# Side-chain preferences of a minibinder against a glyoxalase-like protein

The target is a glyoxalase-like domain-containing protein from a Gammaproteobacteria bacterium.

Target sequence: MRALLGGILMLIRQVAVVAGDLVQADAALKALLGATHAYTDPGVGEFGLHNTVIATGHSFVEVVSPRLAQDPIPTAAGRMLERRGGDCGYMVLFQVDDLAPVRARVEAAGIRIIWETERPEVSAFHVHPKDVGGAIVSFDEMRPADDWVWAGPDWRAQRAAKTGDLRSCLIEVDDPSATAAVWAALLGTQVAYRGGLAVIIMDDGAEVRFSSATDHPPRGLIGFSLASRLPQQSISTVAEFCGVEVSIAAD

Starting minibinder: MSQSINFEALADNGDDDGDSEKDREFKRAVRDAQSLYERAKASGLLSEEELDRFLSDIYFFLIILYFR

A model of the two together, with the target as the first chain:
């Protein structure tokens, strides 16, 4: 429910995964979500990334892939990325209605800001994954609040046909309660417990869920769920996508 | 420039007693990427928009490398 305009607005707005084969991953995601279009950022030549961003309800799923082929990177970084391979989840992007209190909590906690941007339409920063655990976490203040600059100007007309908003994401970590407490403190909220998991509940009812790793190192973002927009939803869909479990709830 | 990267914070991947080989490789990648950006900036060959996009590409490459 996006009727919380008068209160503190805190949403999971986007999740991101890394894929080695962007074309295949984008096609698979489009089929799963019922999307016919995805937004792509243009790249700059030295050593770039390319991506797709698909709008689903008022939420977003991004696939990012290194663009390694044509101009050999003169550094070891590009060669290491090629060698490591493997698809995985890596980012969770929160929207907040006021970034200033979030920044104050981040600074008071001694958590390092590793990237930030300031533009008329967006203020955002990322925090160090060693300081928070689980993923690269972004906090974004968007102007106007119902837009999402990362998805380009046309996302409202290009939304997925089968799926709606993000309903949850699952973060695998060594210590779920401790990690959840860090994320909740930055968001200005509290940890709840549901079904034996530590969770953080967004203003629209979506959940960040934290689970305990069975192997080390923990995998971080390993799942997310989307609302269904199909009128006949006798079964839920579960699919593996880029090393991440995607579920579409019958609702 | 509308964005910034804290290369020092990003390179500081641990304060433990022993860096893993993965951690040492990541620190080197951060230093190499920073050097690459500084050389591109000093070259005068890129517009402000091109430098901004290049910085973004460097950053997102580094965070993918961190996770893989």
């Amino acid at each position: 429910m996006r009727a919380l305009l008068g209160g503190i607005l805190m949403l999971i707005r986007q999740v991101a995964v890394v894929a080695g084969d962007l074309v295949q991953a984008d096609a698979a995601l489009k089929a799963l979500l019922g999307a016919t279009h995805a937004y792509t950022d243009p790249g700059v030549g030295e050593f770039g990334l390319h991506n797709t961003v698909i709008a689903t309800g008022h939420s977003f799923v991004e696939v990012v892939s290194p663009r390694l082929a044509q101009d050999p990177i003169p550094t070891a970084a590009g060669r290491m990325l090629e060698r490591r391979g493997g698809d995985c989840g890596y980012m969770v992007l929160f929207q907040v209605d006021d970034l200033a209190p979030v920044r104050a909590r981040v600074e008071a906690a001694g958590i390092r800001i590793i990237w930030e941007t300031e533009r008329p339409e967006v203020s955002a920063f990322h925090v160090h994954p060693k300081d928070v655990g689980g993923a690269i976490v972004s906090f974004d203040e968007m102007r106007p609040a119902d837009d999402w600059v990362w998805a380009g100007p046309d996302w409202r007309a290009q939304r997925a046909a089968k799926t709606g908003d993000l309903r949850s994401c699952l973060i695998e970590v060594d210590d779920p309660s401790a990690t959840a407490a860090v994320w909740a403190a930055l968001l200005g909220t509290q940890v709840a417990y549901r079904g034996g998991l530590a969770v953080i509940i967004m203003d629209d009812g979506a959940e960040v869920r934290f689970s305990s790793a069975t192997d080390h190192p923990p995998r971080g973002l390993i799942g997310f769920s989307l609302a269904s927009r199909l009128p006949q939803q006798s079964i839920s869909t579960v699919a593996e996508f880029c090393g991440v479990e995607v579920s579409i709830a019958a609702d | 420039m509308s964005q910034s990267i804290n290369f020092e914070a990003l390179a500081d991947n641990g304060d433990d007693d022993g860096d893993s080989e993965k951690d040492r490789e990541f620190k080197r990648a951060v230093r190499d990427a920073q050097s690459l950006y500084e050389r591109a900036k000093a070259s005068g060959l890129l517009s402000e928009e091109e430098l901004d996009r290049f910085l973004s590409d460097i950053y997102f490459f580094l965070i993918i490398l961190y996770f893989r």

All structures and binding changes described here are computational predictions, not experimental observations.

## The paired strand and the helical face

The first variant combines Q3→V, S4→K, K22→D and I63→M. Binder Q3 hydrogen-bonds to target W115, S4 pairs with the backbone of target E116, K22 lies against target R84, and I63 contacts target Y90 and I136. Applied to the starting design, these swaps are predicted to favor binding. D22 forms salt bridges with target R83 and R84, while M63 additionally reaches target I114 and P129. Replacing charge repulsion with attraction plausibly helps, although no swap is isolated. This variant becomes the baseline, which changes only when a variant improves on it.

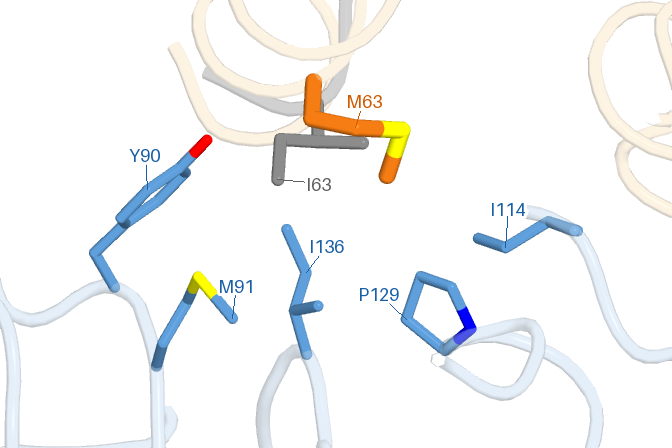
Binder I63→M beside target Y90, I114, P129 and I136, with the old side chain gray, the new one orange and target residues blue. Each close-up shows one of several predicted models, with close polar atoms joined by dashes; the description keeps to bonds found in a majority of the models.

L10→Y and A33→L alter a leucine resting on target I114 and an alanine grazing target I73. The predicted outcome, relative to the baseline, is a large loss. Y10 hydrogen-bonds to the backbone of target I114, and L33 meets target F47 and P74; these added contacts do not explain the result.

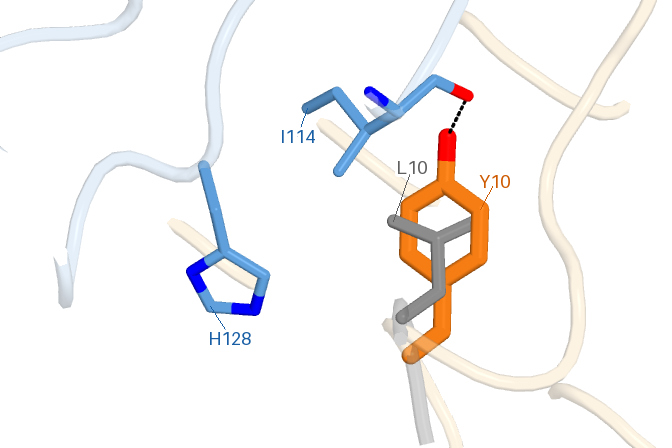
Binder L10→Y beside target I114 and H128.

The next variant carries D32→E, S35→A, F60→M and F61→Y. Binder D32 and S35 lack persistent contacts, whereas F60 touches target L49, W115 and H126, and F61 touches target F47, D71 and L81. The variant is expected to bind about as well as the baseline and is not kept. M60 loses the target's aromatic partners, but E32 bonds to the backbone of target T75 and A76, and Y61 adds target L49 and I73, so opposing effects may cancel.

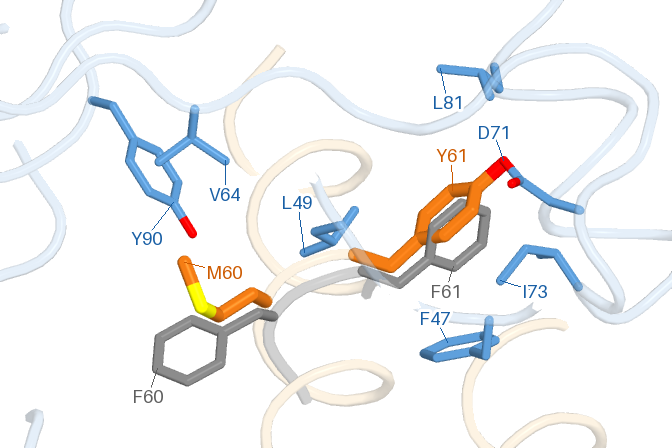
Binder F61→Y and F60→M among target F47, L49, V64, I73 and L81.

L10→E, F54→M, I58→V and F67→D all change hydrophobic residues: L10 lies on target I114, F54 and I58 on target F47, and F67 on target Y90, A135 and I136. Taken together, they appear to disfavor binding strongly in the model. No reliable bound arrangement emerges, perhaps because carboxylates are costly to bury against nonpolar surfaces.

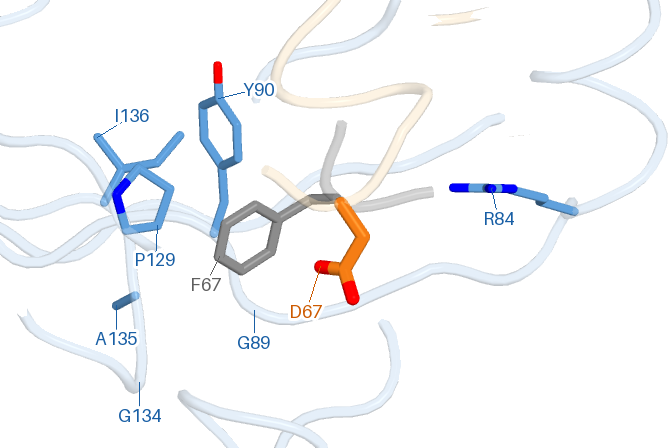
Binder F67→D, overlaid on the earlier design's pose, near target Y90, P129, A135 and I136.

F54→L replaces a third-helix ring that rests against target F47. Applied to the baseline, it favors predicted binding and is carried forward. L54 only brushes target F47, while binder F61 gains target P66. The smaller side chain may let the helix settle more comfortably.

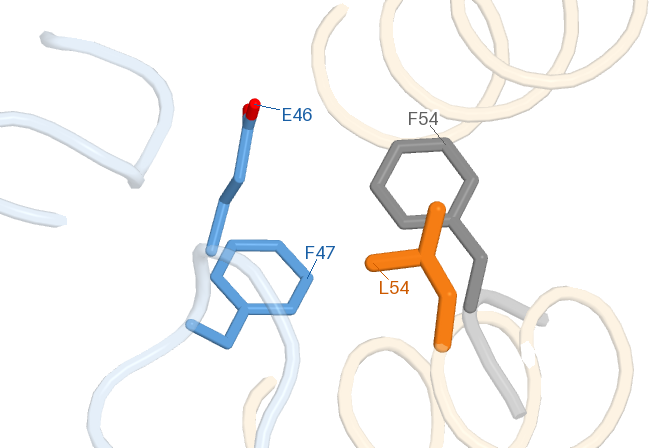
Binder F54→L beside target E46 and F47.

## Charged contacts and the aromatic site

D12→I, E25→A, L54→A and I58→A come together. Binder D12, in a loop, forms a salt bridge with target R112, E25 does so with target R79 and R83, and L54 and I58 adjoin target F47. The computed outcome is a large loss. Those salt bridges vanish while A54 and A58 stay near target F47, which suggests, without isolating, a role for the acids.

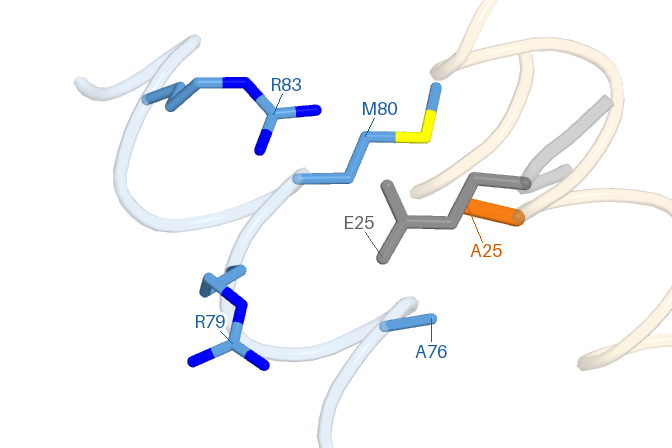
Binder E25→A near target A76, R79, M80 and R83.

D22→Q and F60→H change an acid paired with target R83 and a ring contacting target L49 and H126. The variant is predicted to bind worse. Q22 merely skims target R84, and H60 contacts target L49 and M91 and hydrogen-bonds to target Y90. Either the missing charge or a more polar ring in hydrophobic surroundings could be responsible.

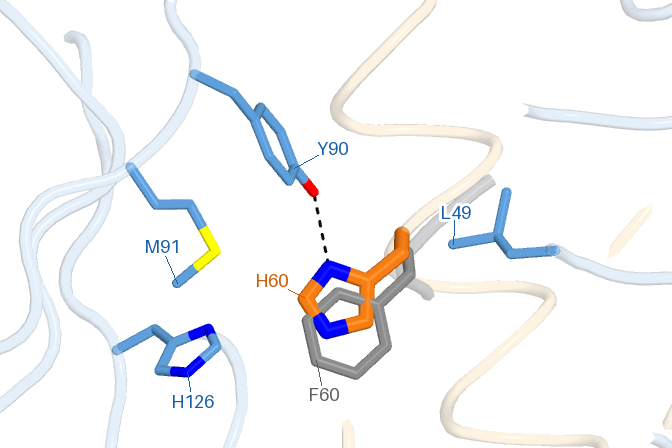
Binder F60→H among target L49, Y90, M91 and H126.

Next come A9→I, R28→E, D32→F and L36→F. Binder A9 sits against target R112, its backbone bonded to target H128; the others lie by target A76, P74 and F47, respectively. As a set, the swaps appear to weaken modelled binding greatly. Both new rings reach target F47, but I9 loses the backbone bond and binder N6 unpairs from target I114. Bulk at position 9 may displace the adjoining strand.

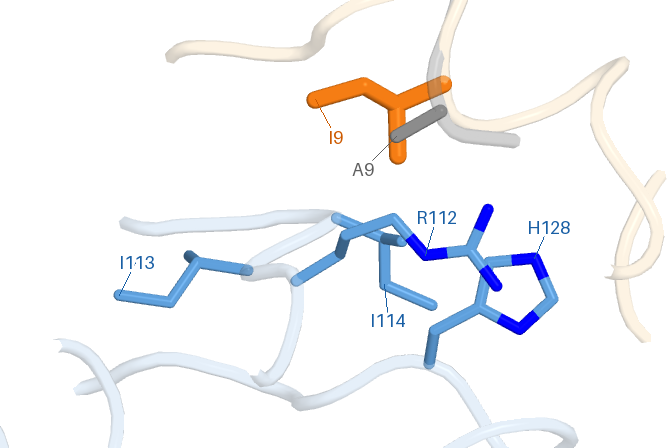
Binder A9→I beside target R112, I113, I114 and H128.

F60→M now appears alone, replacing the ring against target L49 and H126. Applied to the baseline, it is predicted to disfavor binding. M60 retains only target L49, suggesting that a flat ring fills this site better than a flexible chain, and that the accompanying swaps compensate in the earlier variant.

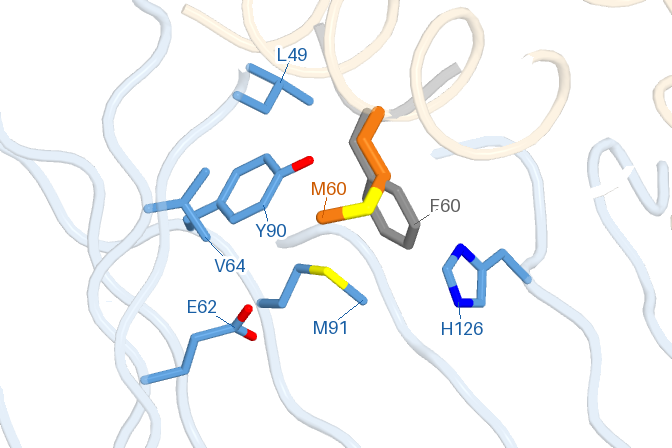
Binder F60→M among target L49, V64, Y90, M91 and H126.

I5→V and R53→N shorten a strand residue touching target W115 and a third-helix residue touching target G43. The predicted outcome is a gain, and both enter the baseline. V5 makes only glancing contact, N53 meets target V44, and binder D12 acquires a salt bridge with target K130. A small repositioning may underlie the benefit, which neither swap can claim alone.

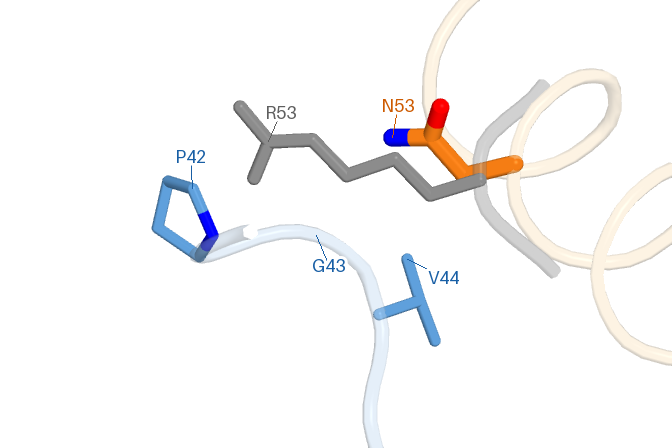
Binder R53→N beside target P42, G43 and V44.

D19→L, at a loop position without a lasting partner, accompanies F60→M, whose original ring contacts target L49, W115 and H126. This variant is expected to bind worse. L19 stays unengaged, M60 again keeps only target L49, and the bridge to target K130 disappears. The pattern supports a preference for phenylalanine at position 60.

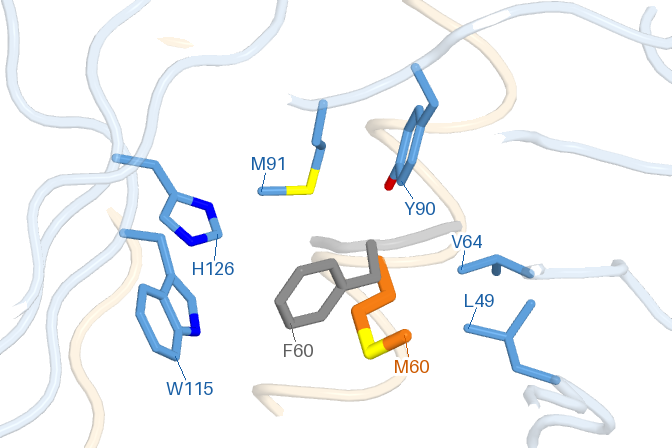
Binder F60→M near target L49, Y90, W115 and H126.

## The C-terminal helix and the strand edge

V5→L and F67→Y modify a valine grazing target I114 and W115 and a ring against target Y90, P129, G134 and A135. Together, they appear to disfavor computed binding. L5 remains peripheral, and Y67 bonds to the backbone of target G134, but binder D12 releases target H128 and K130. The new bond may not repay those losses or the hydroxyl's desolvation.

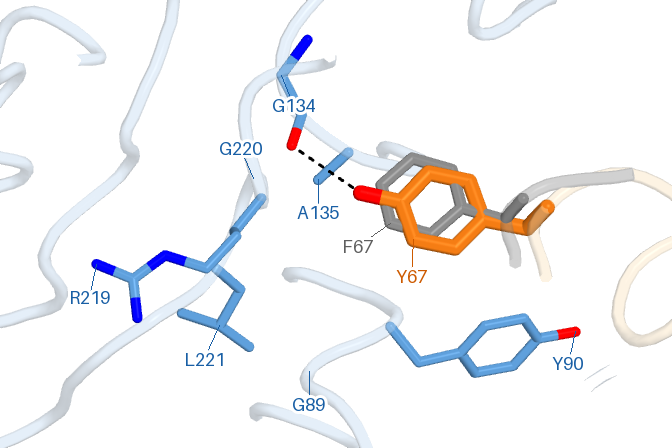
Binder F67→Y beside target G89, Y90, G134 and A135.

V5→Y, A9→L, A29→M and L65→W all add bulk. Binder V5 lies near target W115, A9 against target R112 and H128, A29 against target A76 and A77, and L65 against target A77, M80 and L81. Applied to the baseline, the swaps strongly disfavor predicted binding. W65 keeps only target M80, and L9 loses the backbone bond to target H128, as I9 does. Both sites may be too tight for larger residues.

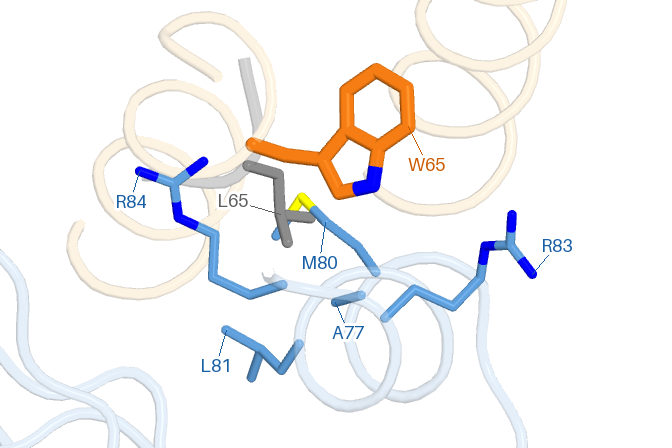
Binder L65→W beside target A77, M80, L81 and R84.

F60→Y and R68→N alter the ring on target L49, W115 and H126 and the terminal arginine on target R84, G85 and C88. The modelled outcome is a large loss. Y60 retains its partners, whereas N68 holds only the backbone of target G86. Lost terminal packing is a plausible cause, though the added hydroxyl may also cost.

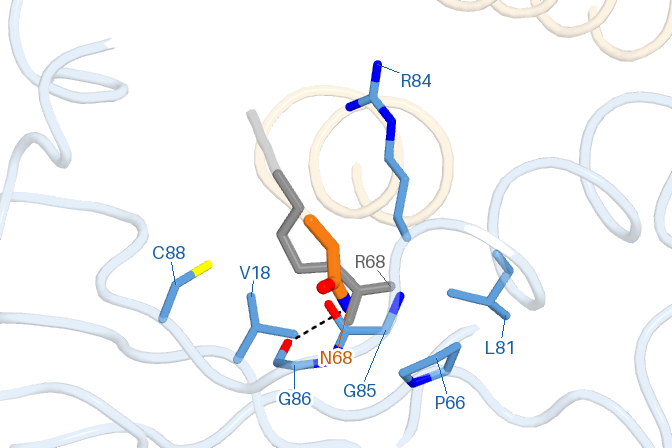
Binder R68→N near target R84, G85, G86 and C88.

Another variant combines M1→H, K4→Q, Y59→E and R68→F. Binder M1 skims target E118 and R119, K4 lies along target E116, Y59 contacts target I114, W115 and H126, and R68 bonds to target R84. It is predicted to bind much worse. Q4 keeps only its backbone pairing, E59 loses target I114, and F68 touches target M80 but cannot donate side-chain hydrogen bonds. Any of these could contribute.

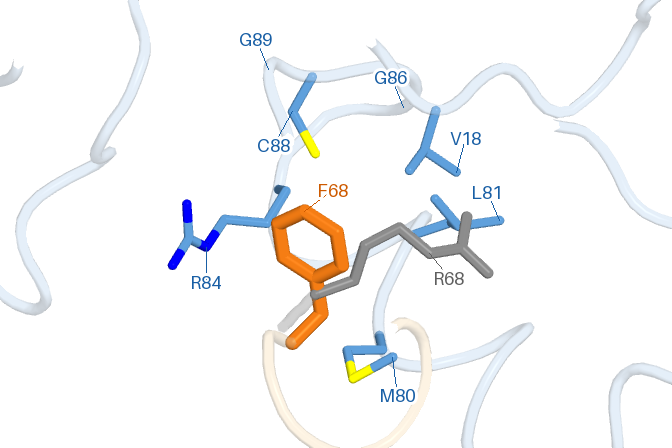
Binder R68→F among target M80, L81, R84 and C88.

N6→D, F26→Y, K41→V and F67→L follow. Binder N6 pairs with target I114, F26 touches target M80, K41 has no regular partner, and F67 contacts target Y90, P129, G134 and A135. Taken together, the swaps appear to favor predicted binding, and all join the baseline. D6 and Y26 keep their partners, L67 sits against target Y90 and I136, and binder V3 and V5 close onto target W115. Leucine may suit this nonpolar site better than aspartate or tyrosine, but its contribution is not isolated.

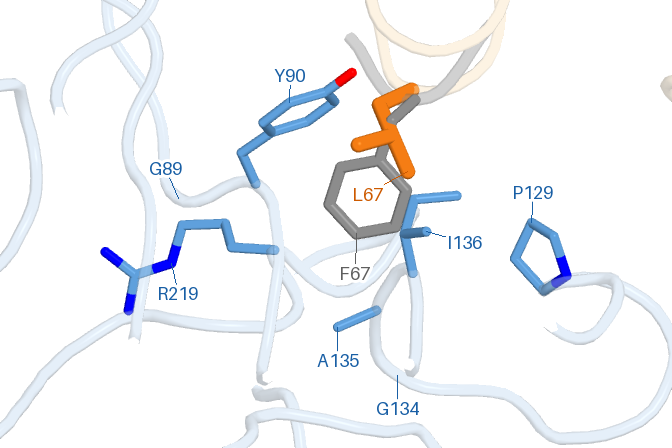
Binder F67→L among target Y90, P129, A135 and I136.

D22→S, A33→R, Y59→W and L65→F span the second and third helices. Binder D22 grazes target R84, A33 meets target F47, Y59 contacts target I114, W115 and H126, and L65 contacts target A77, M80 and L81. The predicted outcome is a large loss. The binder cannot be placed reliably, so crowding by the enlarged side chains remains conjecture.

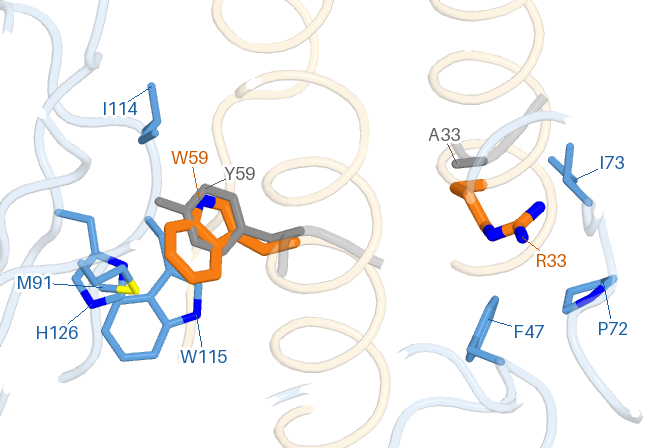
Binder Y59→W and A33→R with target F47, I73, I114, W115 and H126.

K4→V, D6→R, Y26→W and L54→V change residues contacting target E116, I114, M80 and V44, respectively. The variant is expected to bind far worse. Strand pairing survives, and R6 forms a salt bridge with target E116 but also approaches target R103. W26 only skims target M80, and V54 disengages. Repulsion and poorer packing may outweigh the new bridge.

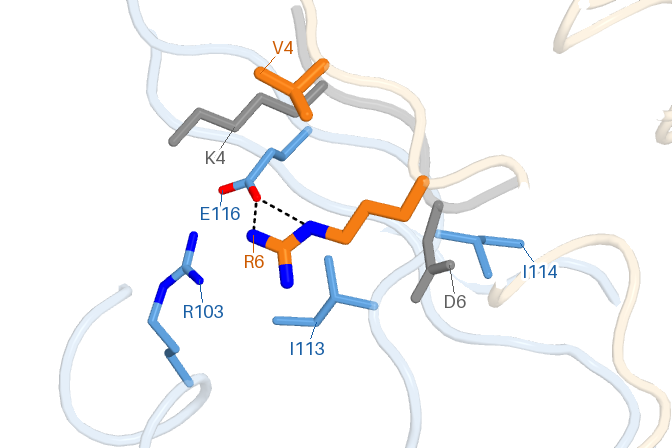
Binder D6→R and K4→V beside target R103, I113, I114 and E116.

## The interface as a whole

The best design carries Q3→V, S4→K, I5→V, N6→D, K22→D, F26→Y, K41→V, R53→N, F54→L, I63→M and F67→L. Its interface is confidently modelled, and it is predicted to bind far better than the starting design.

Final sequence: MSVKVDFEALADNGDDDGDSEDDREYKRAVRDAQSLYERAVASGLLSEEELDNLLSDIYFFLMILYLR

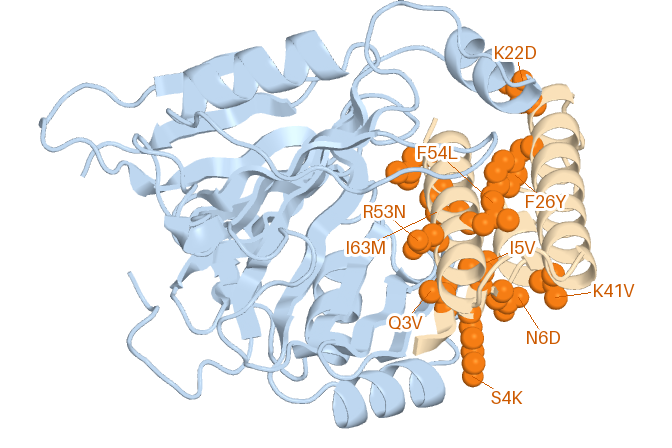
The final complex, with the target pale blue, the binder pale orange and side chains that differ from the start as orange spheres.

The predictions favor a binder whose positions 2, 4 and 6 pair with the backbone of target E118, E116 and I114, and whose third helix presents a hydrophobic face. On that face, binder Y59 and F60 meet target W115 and H126, F61 meets target F47 and L49, and aliphatic residues at 63, 64, 65 and 67 cover target M80, L81, Y90 and I136. Single swaps support phenylalanine over methionine at binder position 60 and leucine over phenylalanine at 54.

Less directly, the predictions favor acids at binder positions 12, 22 and 25, near target R112, K130, R84 and R83, along with alanine at 9 and 33 and arginine at 68. They argue against extra bulk at binder positions 9, 33 and 65 and against polar groups at 60 and 67, although these cautions rest on variants with several swaps.